The target was CheW from Desulfuromonas, a coupling protein of bacterial chemotaxis. The site lay mostly on strands, with a short helical stretch and nearby loops, and mixed small hydrophobic side chains with charged ones.

Target sequence: MADSREQRILKQRAEQLARPDDTIEVGRLLPVVEFRLAQEVYAFELVQVKKVVPVSALVALPGAPSFIAGITHFSGQILSVVDLRSFFELPMPKNDSRQKLIILRNRDMKMAVLAEEVLGVRELEEQRLQTNLPTLTGVRERYLKGVSPDQTIVLDVAKILSDERLIVDQA

The starting binder was a nanobody (VHH) of 116 residues: QVQLVESGGGLVQPGGRLRLSCAASGFTDDPDTSQWYRQSPGTERELVAAIFSDGVVIDYGDSVKGRFTISRDNAKTTVYLEMNSLKPEDTATYYCSAVHDDKQYWGRGTQVTVSS

Structure prediction before any mutation:
Amino acid sequence: MADSREQRILKQRAEQLARPDDTIEVGRLLPVVEFRLAQEVYAFELVQVKKVVPVSALVALPGAPSFIAGITHFSGQILSVVDLRSFFELPMPKNDSRQKLIILRNRDMKMAVLAEEVLGVRELEEQRLQTNLPTLTGVRERYLKGVSPDQTIVLDVAKILSDERLIVDQA
Amino acid sequence: QVQLVESGGGLVQPGGRLRLSCAASGFTDDPDTSQWYRQSPGTERELVAAIFSDGVVIDYGDSVKGRFTISRDNAKTTVYLEMNSLKPEDTATYYCSAVHDDKQYWGRGTQVTVSS
Repeated sequence: MADSREQRILKQRAEQLARPDDTIEVGRLLPVVEFRLAQEVYAFELVQVKKVVPVSALVALPGAPSFIAGITHFSGQILSVVDLRSFFELPMPKNDSRQKLIILRNRDMKMAVLAEEVLGVRELEEQRLQTNLPTLTGVRERYLKGVSPDQTIVLDVAKILSDERLIVDQA
Repeated sequence: QVQLVESGGGLVQPGGRLRLSCAASGFTDDPDTSQWYRQSPGTERELVAAIFSDGVVIDYGDSVKGRFTISRDNAKTTVYLEMNSLKPEDTATYYCSAVHDDKQYWGRGTQVTVSS
């Protein structure tokens, strides 16, 4: 029973790989926007990045938790600006003129993330992302989509946007 | 209903220039981002350039930096790729792409051939 089921799964995968259209697209390519936090490279999926804006759009919010850098106005809405360095307990060096706000979107939810530097767009092979790395623990593991072979940490935007601690609610 | 149509491809000598256009229709708003990709037979598709809806360039592929320029004209709903100093390794099918409402859309591609 288990061997027969396993053989059907392997046969189905072999047939999918043998399809003419699928053979020219080895694995699924995942376009991402890369950015820097501390000494590490992180990424969001391109389809979930709405825009990148200057850090001058940030309005500080005194009294907020350290992982809330403030708010920003975008398309008639007020969005939370999250400092993931504080949330991930990473080093927070002094201000850098290269900082940007990355506006994220998933369905109706929007939020901004403070980045020390936006590095650009690249293609990753989704099947080569690793999720079980012993050095990546804590909150970062919760929001992890995967880590590329060259150590880019891809975050799961849907999980980040669903975390109520990160949303500044204005009634 | 969404359509992306590339044009401007063709045969050009090394060192030459081409301008590709990508006309978009069927979007309710400007796309969030637009991109040019390219692919040669037997290779993986690679990013050539990417731009936000407001005309701010996101990135260029390392192999085309300084030679290619992406731009957009929102009044015409069109994205351009200016290609200068073309090399034989730039020979590929060039695809226009756009992201809108968490979806990525693709054109059919236009062939660019750089050859003596």

Residues are numbered sequentially along each chain, not by an antibody scheme. All structures and binding outcomes were computed, and none was measured experimentally.

In the starting model, the binder's CDR1 lay against target Leu46 and Lys50, its CDR2 against Lys50 to Val52 and Gly120 to Val121, and its CDR3 against Val47, Arg105 and Arg107. Framework residues also reached target Leu29, Val121 and Glu123. Each round made one mutation in the working design, meaning the best design up to that point.

Round 1 tried D59I in CDR2, and predicted binding was far weaker. Binder Asp59 had rested against target Gly120 and Val121 and hydrogen-bonded to the Val121 backbone. With isoleucine, the binder could not be placed reliably. A branched hydrocarbon has no way to form that bond, which may explain the loss.

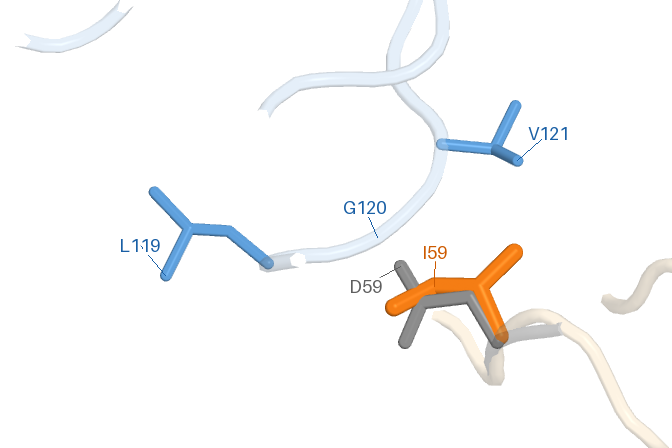
D59I is laid onto the earlier design's pose, with the old side chain in gray, the new one in orange, and target Leu119, Gly120 and Val121 in blue. The close-ups each come from a single predicted structure, whose polar contacts are dashed; the text counts only contacts that most of the models share.

Round 2 made D59W, which gave a much poorer predicted binder. No dependable complex emerged to compare with the aspartate's contacts. Tryptophan can donate a hydrogen bond, but its large ring probably could not approach the target backbone as a short polar group did.

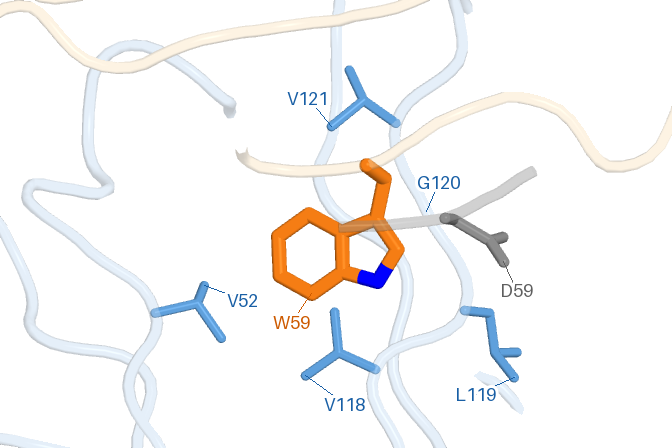
D59W is shown with target Val52 and the stretch from Val118 to Val121.

In round 3, F52V in CDR2 was expected to reduce affinity sharply. The ring of binder Phe52 had lain across target Lys50, Lys51 and Val52, whereas the valine variant had no trustworthy binding position. Lysine's long carbon chain offers a nonpolar surface to an aromatic ring, and valine was presumably too small to cover it.

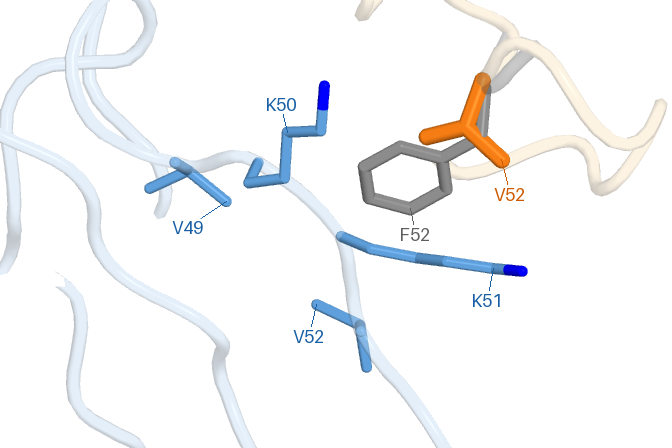
F52V is laid onto the earlier design's pose beside target Val49, Lys50, Lys51 and Val52.

With D32N in CDR1, in round 4, the modelled interaction got much weaker. Binder Asp32 had sat against target Lys50 and formed a salt bridge with it, and after the mutation the binder's placement was uncertain. Asparagine keeps nearly the same shape without the charge, suggesting that the charge mattered beside this lysine.

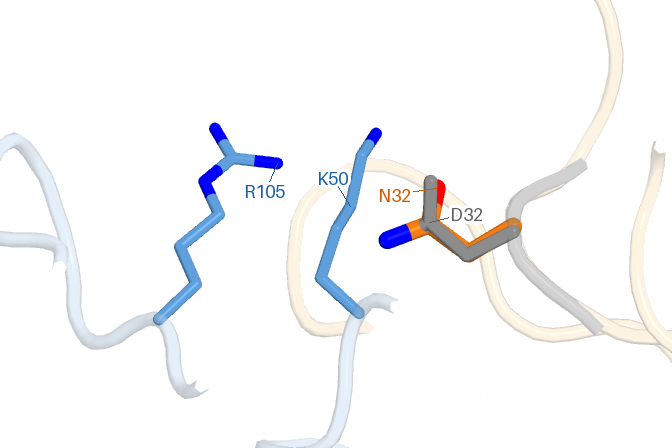
D32N is overlaid on the earlier design's pose, with target Lys50 and Arg105.

Round 5 introduced T33M, also in CDR1, and the result was a far poorer predicted binder. Binder Thr33 had only grazed target Leu46 and Val49, and the methionine variant yielded no reliable complex. Such light contacts did not explain so large a loss, although the longer side chain may have lacked room. The starting sequence remained the working design.

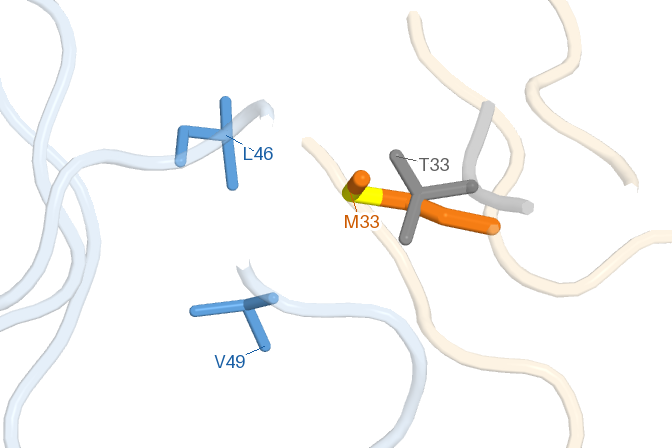
T33M is shown near target Leu46 and Val49.

Round 6 tried D102N in CDR3, and predicted binding was far stronger. Binder Asp102 had hydrogen-bonded to the backbone of target Arg107. Asn102 kept that link and also bonded to the backbones of target Val47 and Arg105. A charged aspartate side chain only accepts hydrogen bonds, while an amide can donate as well, so asparagine probably matched the exposed backbone groups better. D102N entered the working design.

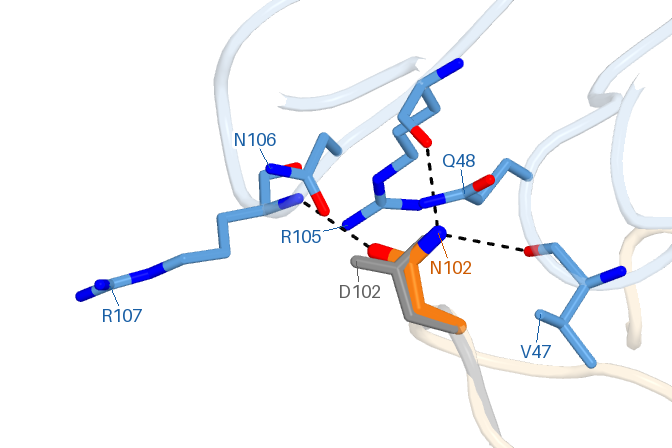
D102N is shown with the old binder laid onto the new pose, among target Val47, Gln48, Arg105, Asn106 and Arg107.

In round 7, K103E in CDR3 left predicted binding about the same. The binder shifted on the target, but glutamate, like lysine, only brushed target Val47. Tolerance of a full charge reversal suggested that this side chain contributed little to the interface. The working design kept Lys103.

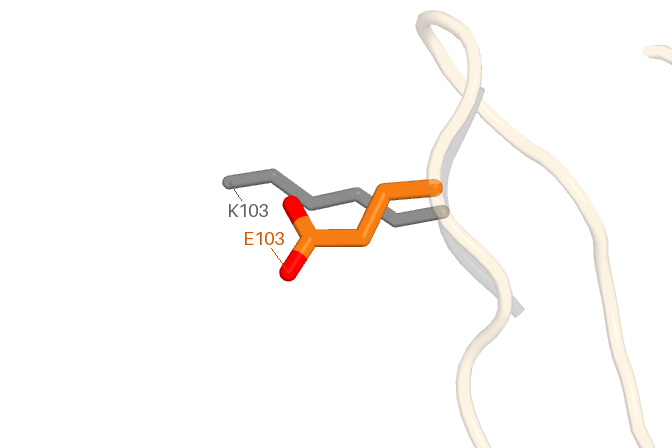
K103E is shown with no target residue close enough to be drawn.

Q35T in CDR1, the mutation of round 8, was expected to reduce affinity. Binder Gln35 had packed against target Leu46, which the shorter threonine scarcely reached, and binder Val99 lost its own contact with that leucine. Glutamine's length seemed to help cover this hydrophobic part of the helix, and it was retained.

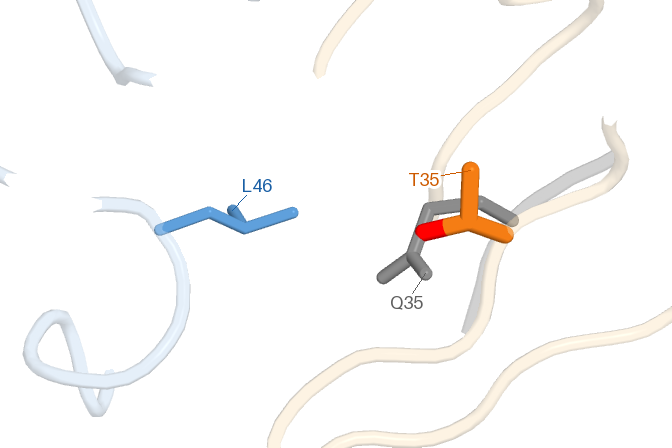
Q35T is shown beside target Leu46.

Round 9 made T33S, and the modelled interaction was essentially unchanged in strength. The pose moved, and serine kept a glancing contact with target Leu46 but not with Val49. Taken with the methionine result, this suggested that the position needed a small residue but could spare threonine's methyl group. The mutation was not carried forward.

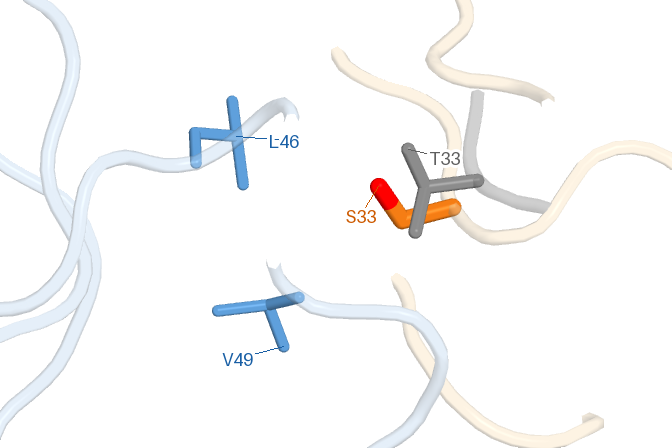
T33S is shown near target Leu46 and Val49.

In round 10, D32Q produced a much poorer predicted binder. In place of a complex with binder Asp32 paired to target Lys50, there was no well-defined arrangement. Glutamine is neutral and longer than aspartate, so the likely cost was again the lost charge, perhaps together with an amide that fitted the site poorly.

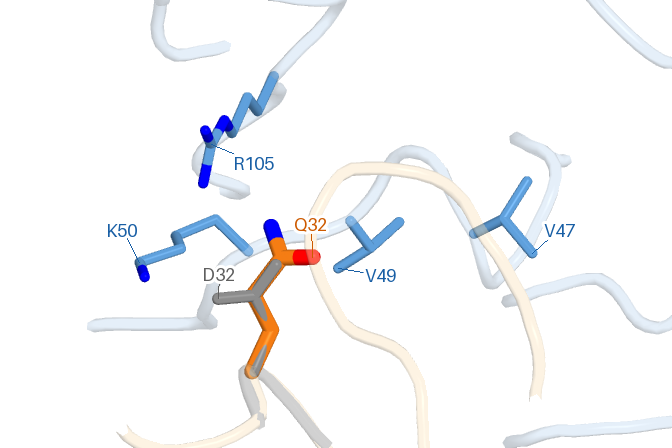
D32Q is laid onto the earlier design's pose, with target Val47, Val49, Lys50 and Arg105.

Round 11 tested F52L, and predicted binding was much weaker. In the working design, binder Phe52 spanned target Val49 through Val52, but the leucine variant could not be positioned with confidence. Since neither valine nor leucine could stand in, hydrophobicity alone appeared insufficient, and the broad, flat ring was probably what suited this surface.

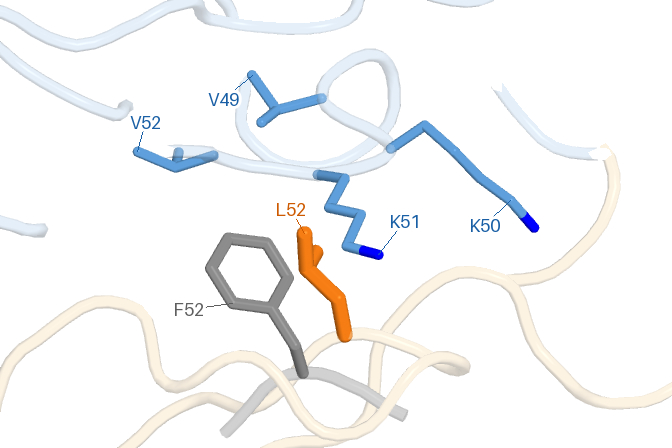
F52L is shown against target Val49, Lys50, Lys51 and Val52.

With D59L in round 12, the modelled interaction got far weaker. Leucine lay against target Val118, Gly120 and Val121, but the aspartate's hydrogen bond to the Val121 backbone was gone. The binder also moved, losing the hydrogen bond from its Tyr37 to target Glu123 and the packing of its Ile58 and Val99 against target Val121 and Leu46, respectively. Extra local packing apparently could not replace a polar anchor.

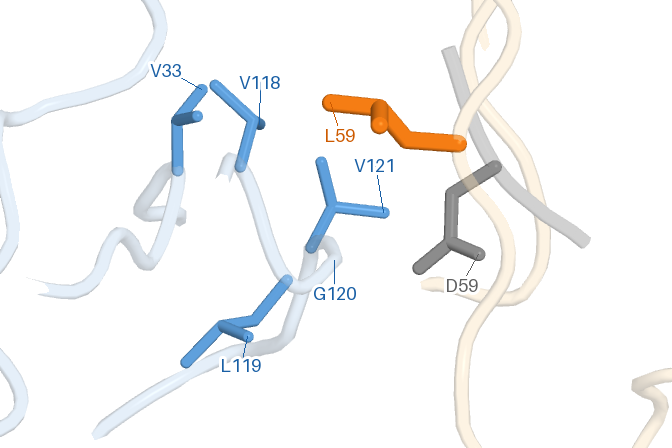
D59L is shown with target Val33 and the stretch from Val118 to Val121.

Round 13 brought I58V in CDR2, which was expected to reduce affinity greatly. Binder Ile58 had leaned on target Val121, while valine made no consistent contact with the target. In the altered pose, binder Tyr37 lost its hydrogen bond to target Glu123, and binder Arg45 and Phe52 came away from target Leu29 and Lys50, respectively. Isoleucine's extra carbon may therefore have helped seat the whole binder.

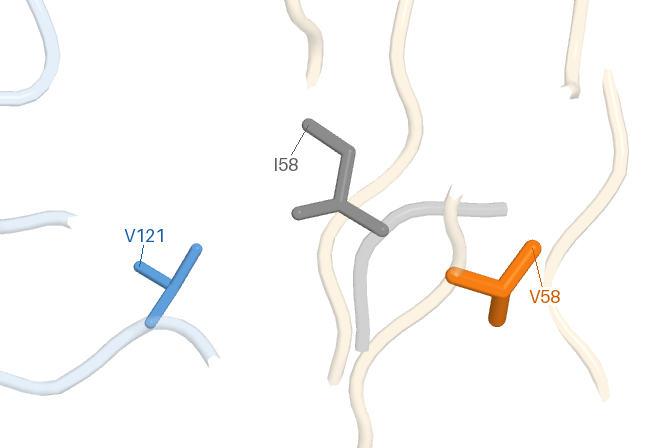
I58V is shown beside target Val121.

In round 14, D59N gave a better predicted binder. In the working design, Asp59 had packed against target Gly120 and bonded to the Val121 backbone. Asn59 did both and packed against Val121 too. As the pose adjusted, binder Ala50 reached target Val121 and binder Ile58 reached Gly120, although binder Phe52 left target Val49 and Lys50. Unlike the larger hydrophobic replacements, asparagine preserved aspartate's size and hydrogen bond, which seemed to matter more here than charge. D59N joined D102N in the working design.

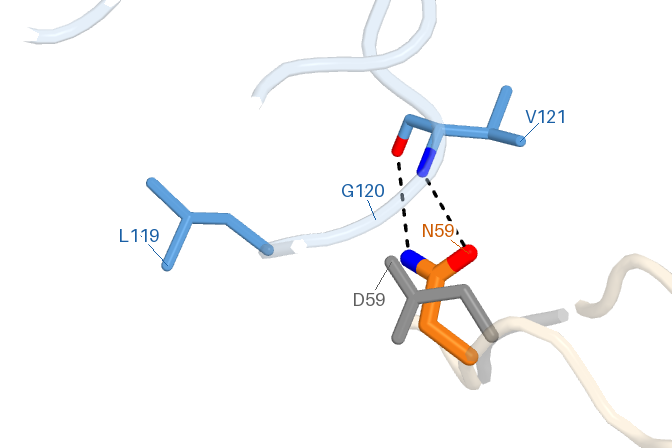
D59N is shown with target Leu119, Gly120 and Val121.

Round 15 tried D29S in CDR1, with no appreciable change in predicted affinity. Neither aspartate nor serine held a lasting contact with the target, which probably explained the indifference even though the pose shifted. Asp29 stayed in the working design.

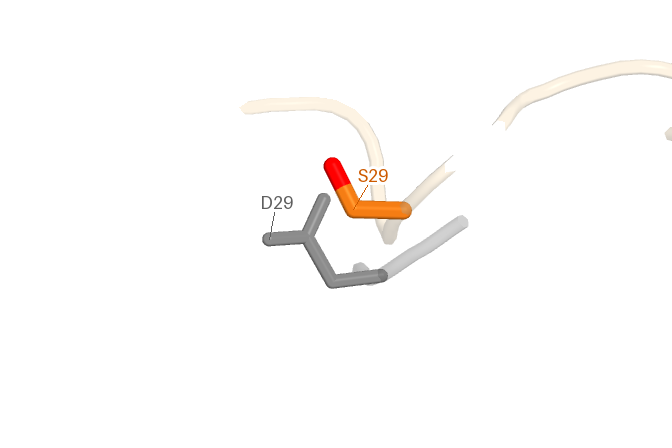
D29S is shown without target residues, as none lay near enough to draw.

With D32K in round 16, predicted binding was far weaker. The mutation removed the acidic partner of target Lys50, and no credible binding position was found. A positive side chain would plausibly be repelled by that lysine and by nearby target Arg105.

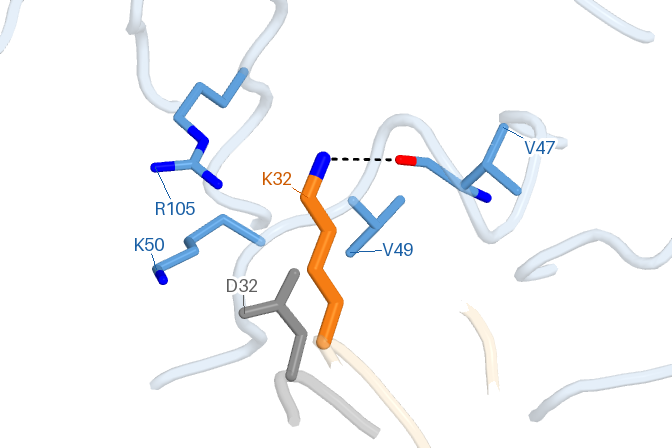
D32K is shown among target Val47, Val49, Lys50 and Arg105.

Round 17 made Q104V in CDR3, and the modelled interaction got weaker. Binder Gln104 had lightly touched target Pro31, Leu46 and Val47. Valine sat more firmly against Val47, but the binder shifted and its Tyr37 lost the hydrogen bond to target Glu123. That loss may have outweighed the local gain, and Gln104 was kept.

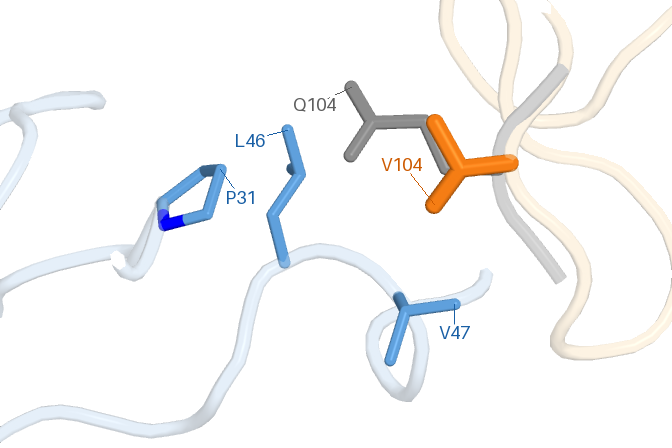
Q104V is shown with target Pro31, Leu46 and Val47.

In round 18, D32G yielded a poorer predicted binder. Glycine gave up the salt bridge to target Lys50 and made no stable contact of its own, but in the shifted pose binder Asp29 formed a salt bridge with target Arg105. This substitute pairing, perhaps allowed by a more flexible loop, could explain why glycine cost less than asparagine, glutamine or lysine had. The working design retained Asp32.

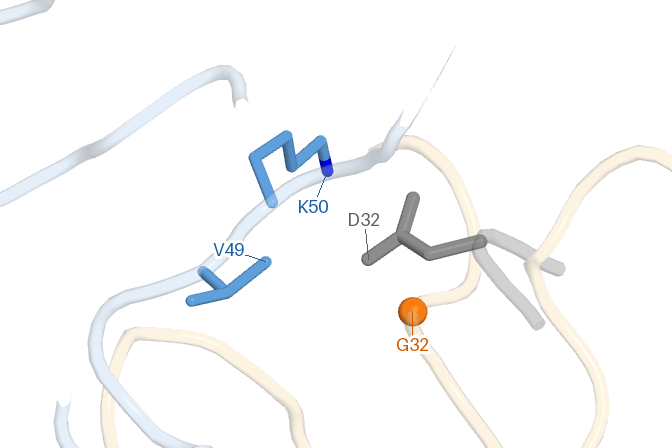
D32G is shown near target Val49 and Lys50.

The best design overall was D59N+D102N, a far better predicted binder than the start, with a confidently modelled interface.

Final sequence: QVQLVESGGGLVQPGGRLRLSCAASGFTDDPDTSQWYRQSPGTERELVAAIFSDGVVINYGDSVKGRFTISRDNAKTTVYLEMNSLKPEDTATYYCSAVHDNKQYWGRGTQVTVSS

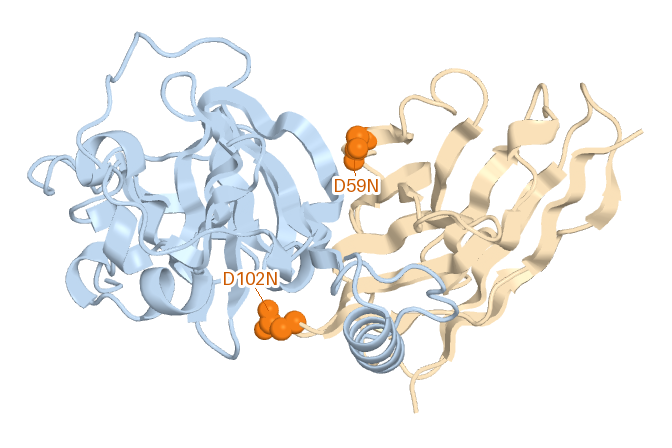
The whole final complex is shown with the target in pale blue, the binder in pale orange and the side chains changed by D59N+D102N as orange spheres.

Against this target, the predictions favored short amides where the binder met exposed backbone: Asn102 beside target Val47, Arg105 and Arg107, and Asn59 beside target Val121. The same swap of aspartate for asparagine was strongly disfavored at binder position 32, where the partner was the charged side chain of target Lys50 and aspartate outperformed every replacement tried. For packing, the predictions favored an aromatic Phe52 over target Lys51 and Val52, the full length of Ile58 at target Val121, and the reach of Gln35 toward target Leu46. Binder Asp54, Asp101 and Arg45 formed salt bridges with target Lys51, Arg105 and Glu123, respectively, in the final model, but their importance was not tested by mutation.

The changes to avoid, by these predictions, were bulky hydrophobic residues at binder position 59, neutral or positive residues at 32, smaller side chains at 35, 52 and 58, a long one at 33, and valine at 104. The mutations tried at 29 and 103, and serine at 33, made little difference. Added hydrophobic contact did not improve predicted binding when it came with the loss of hydrogen bonds, so the favored design kept its polar contacts, including that of binder Tyr37 with target Glu123, alongside its packing.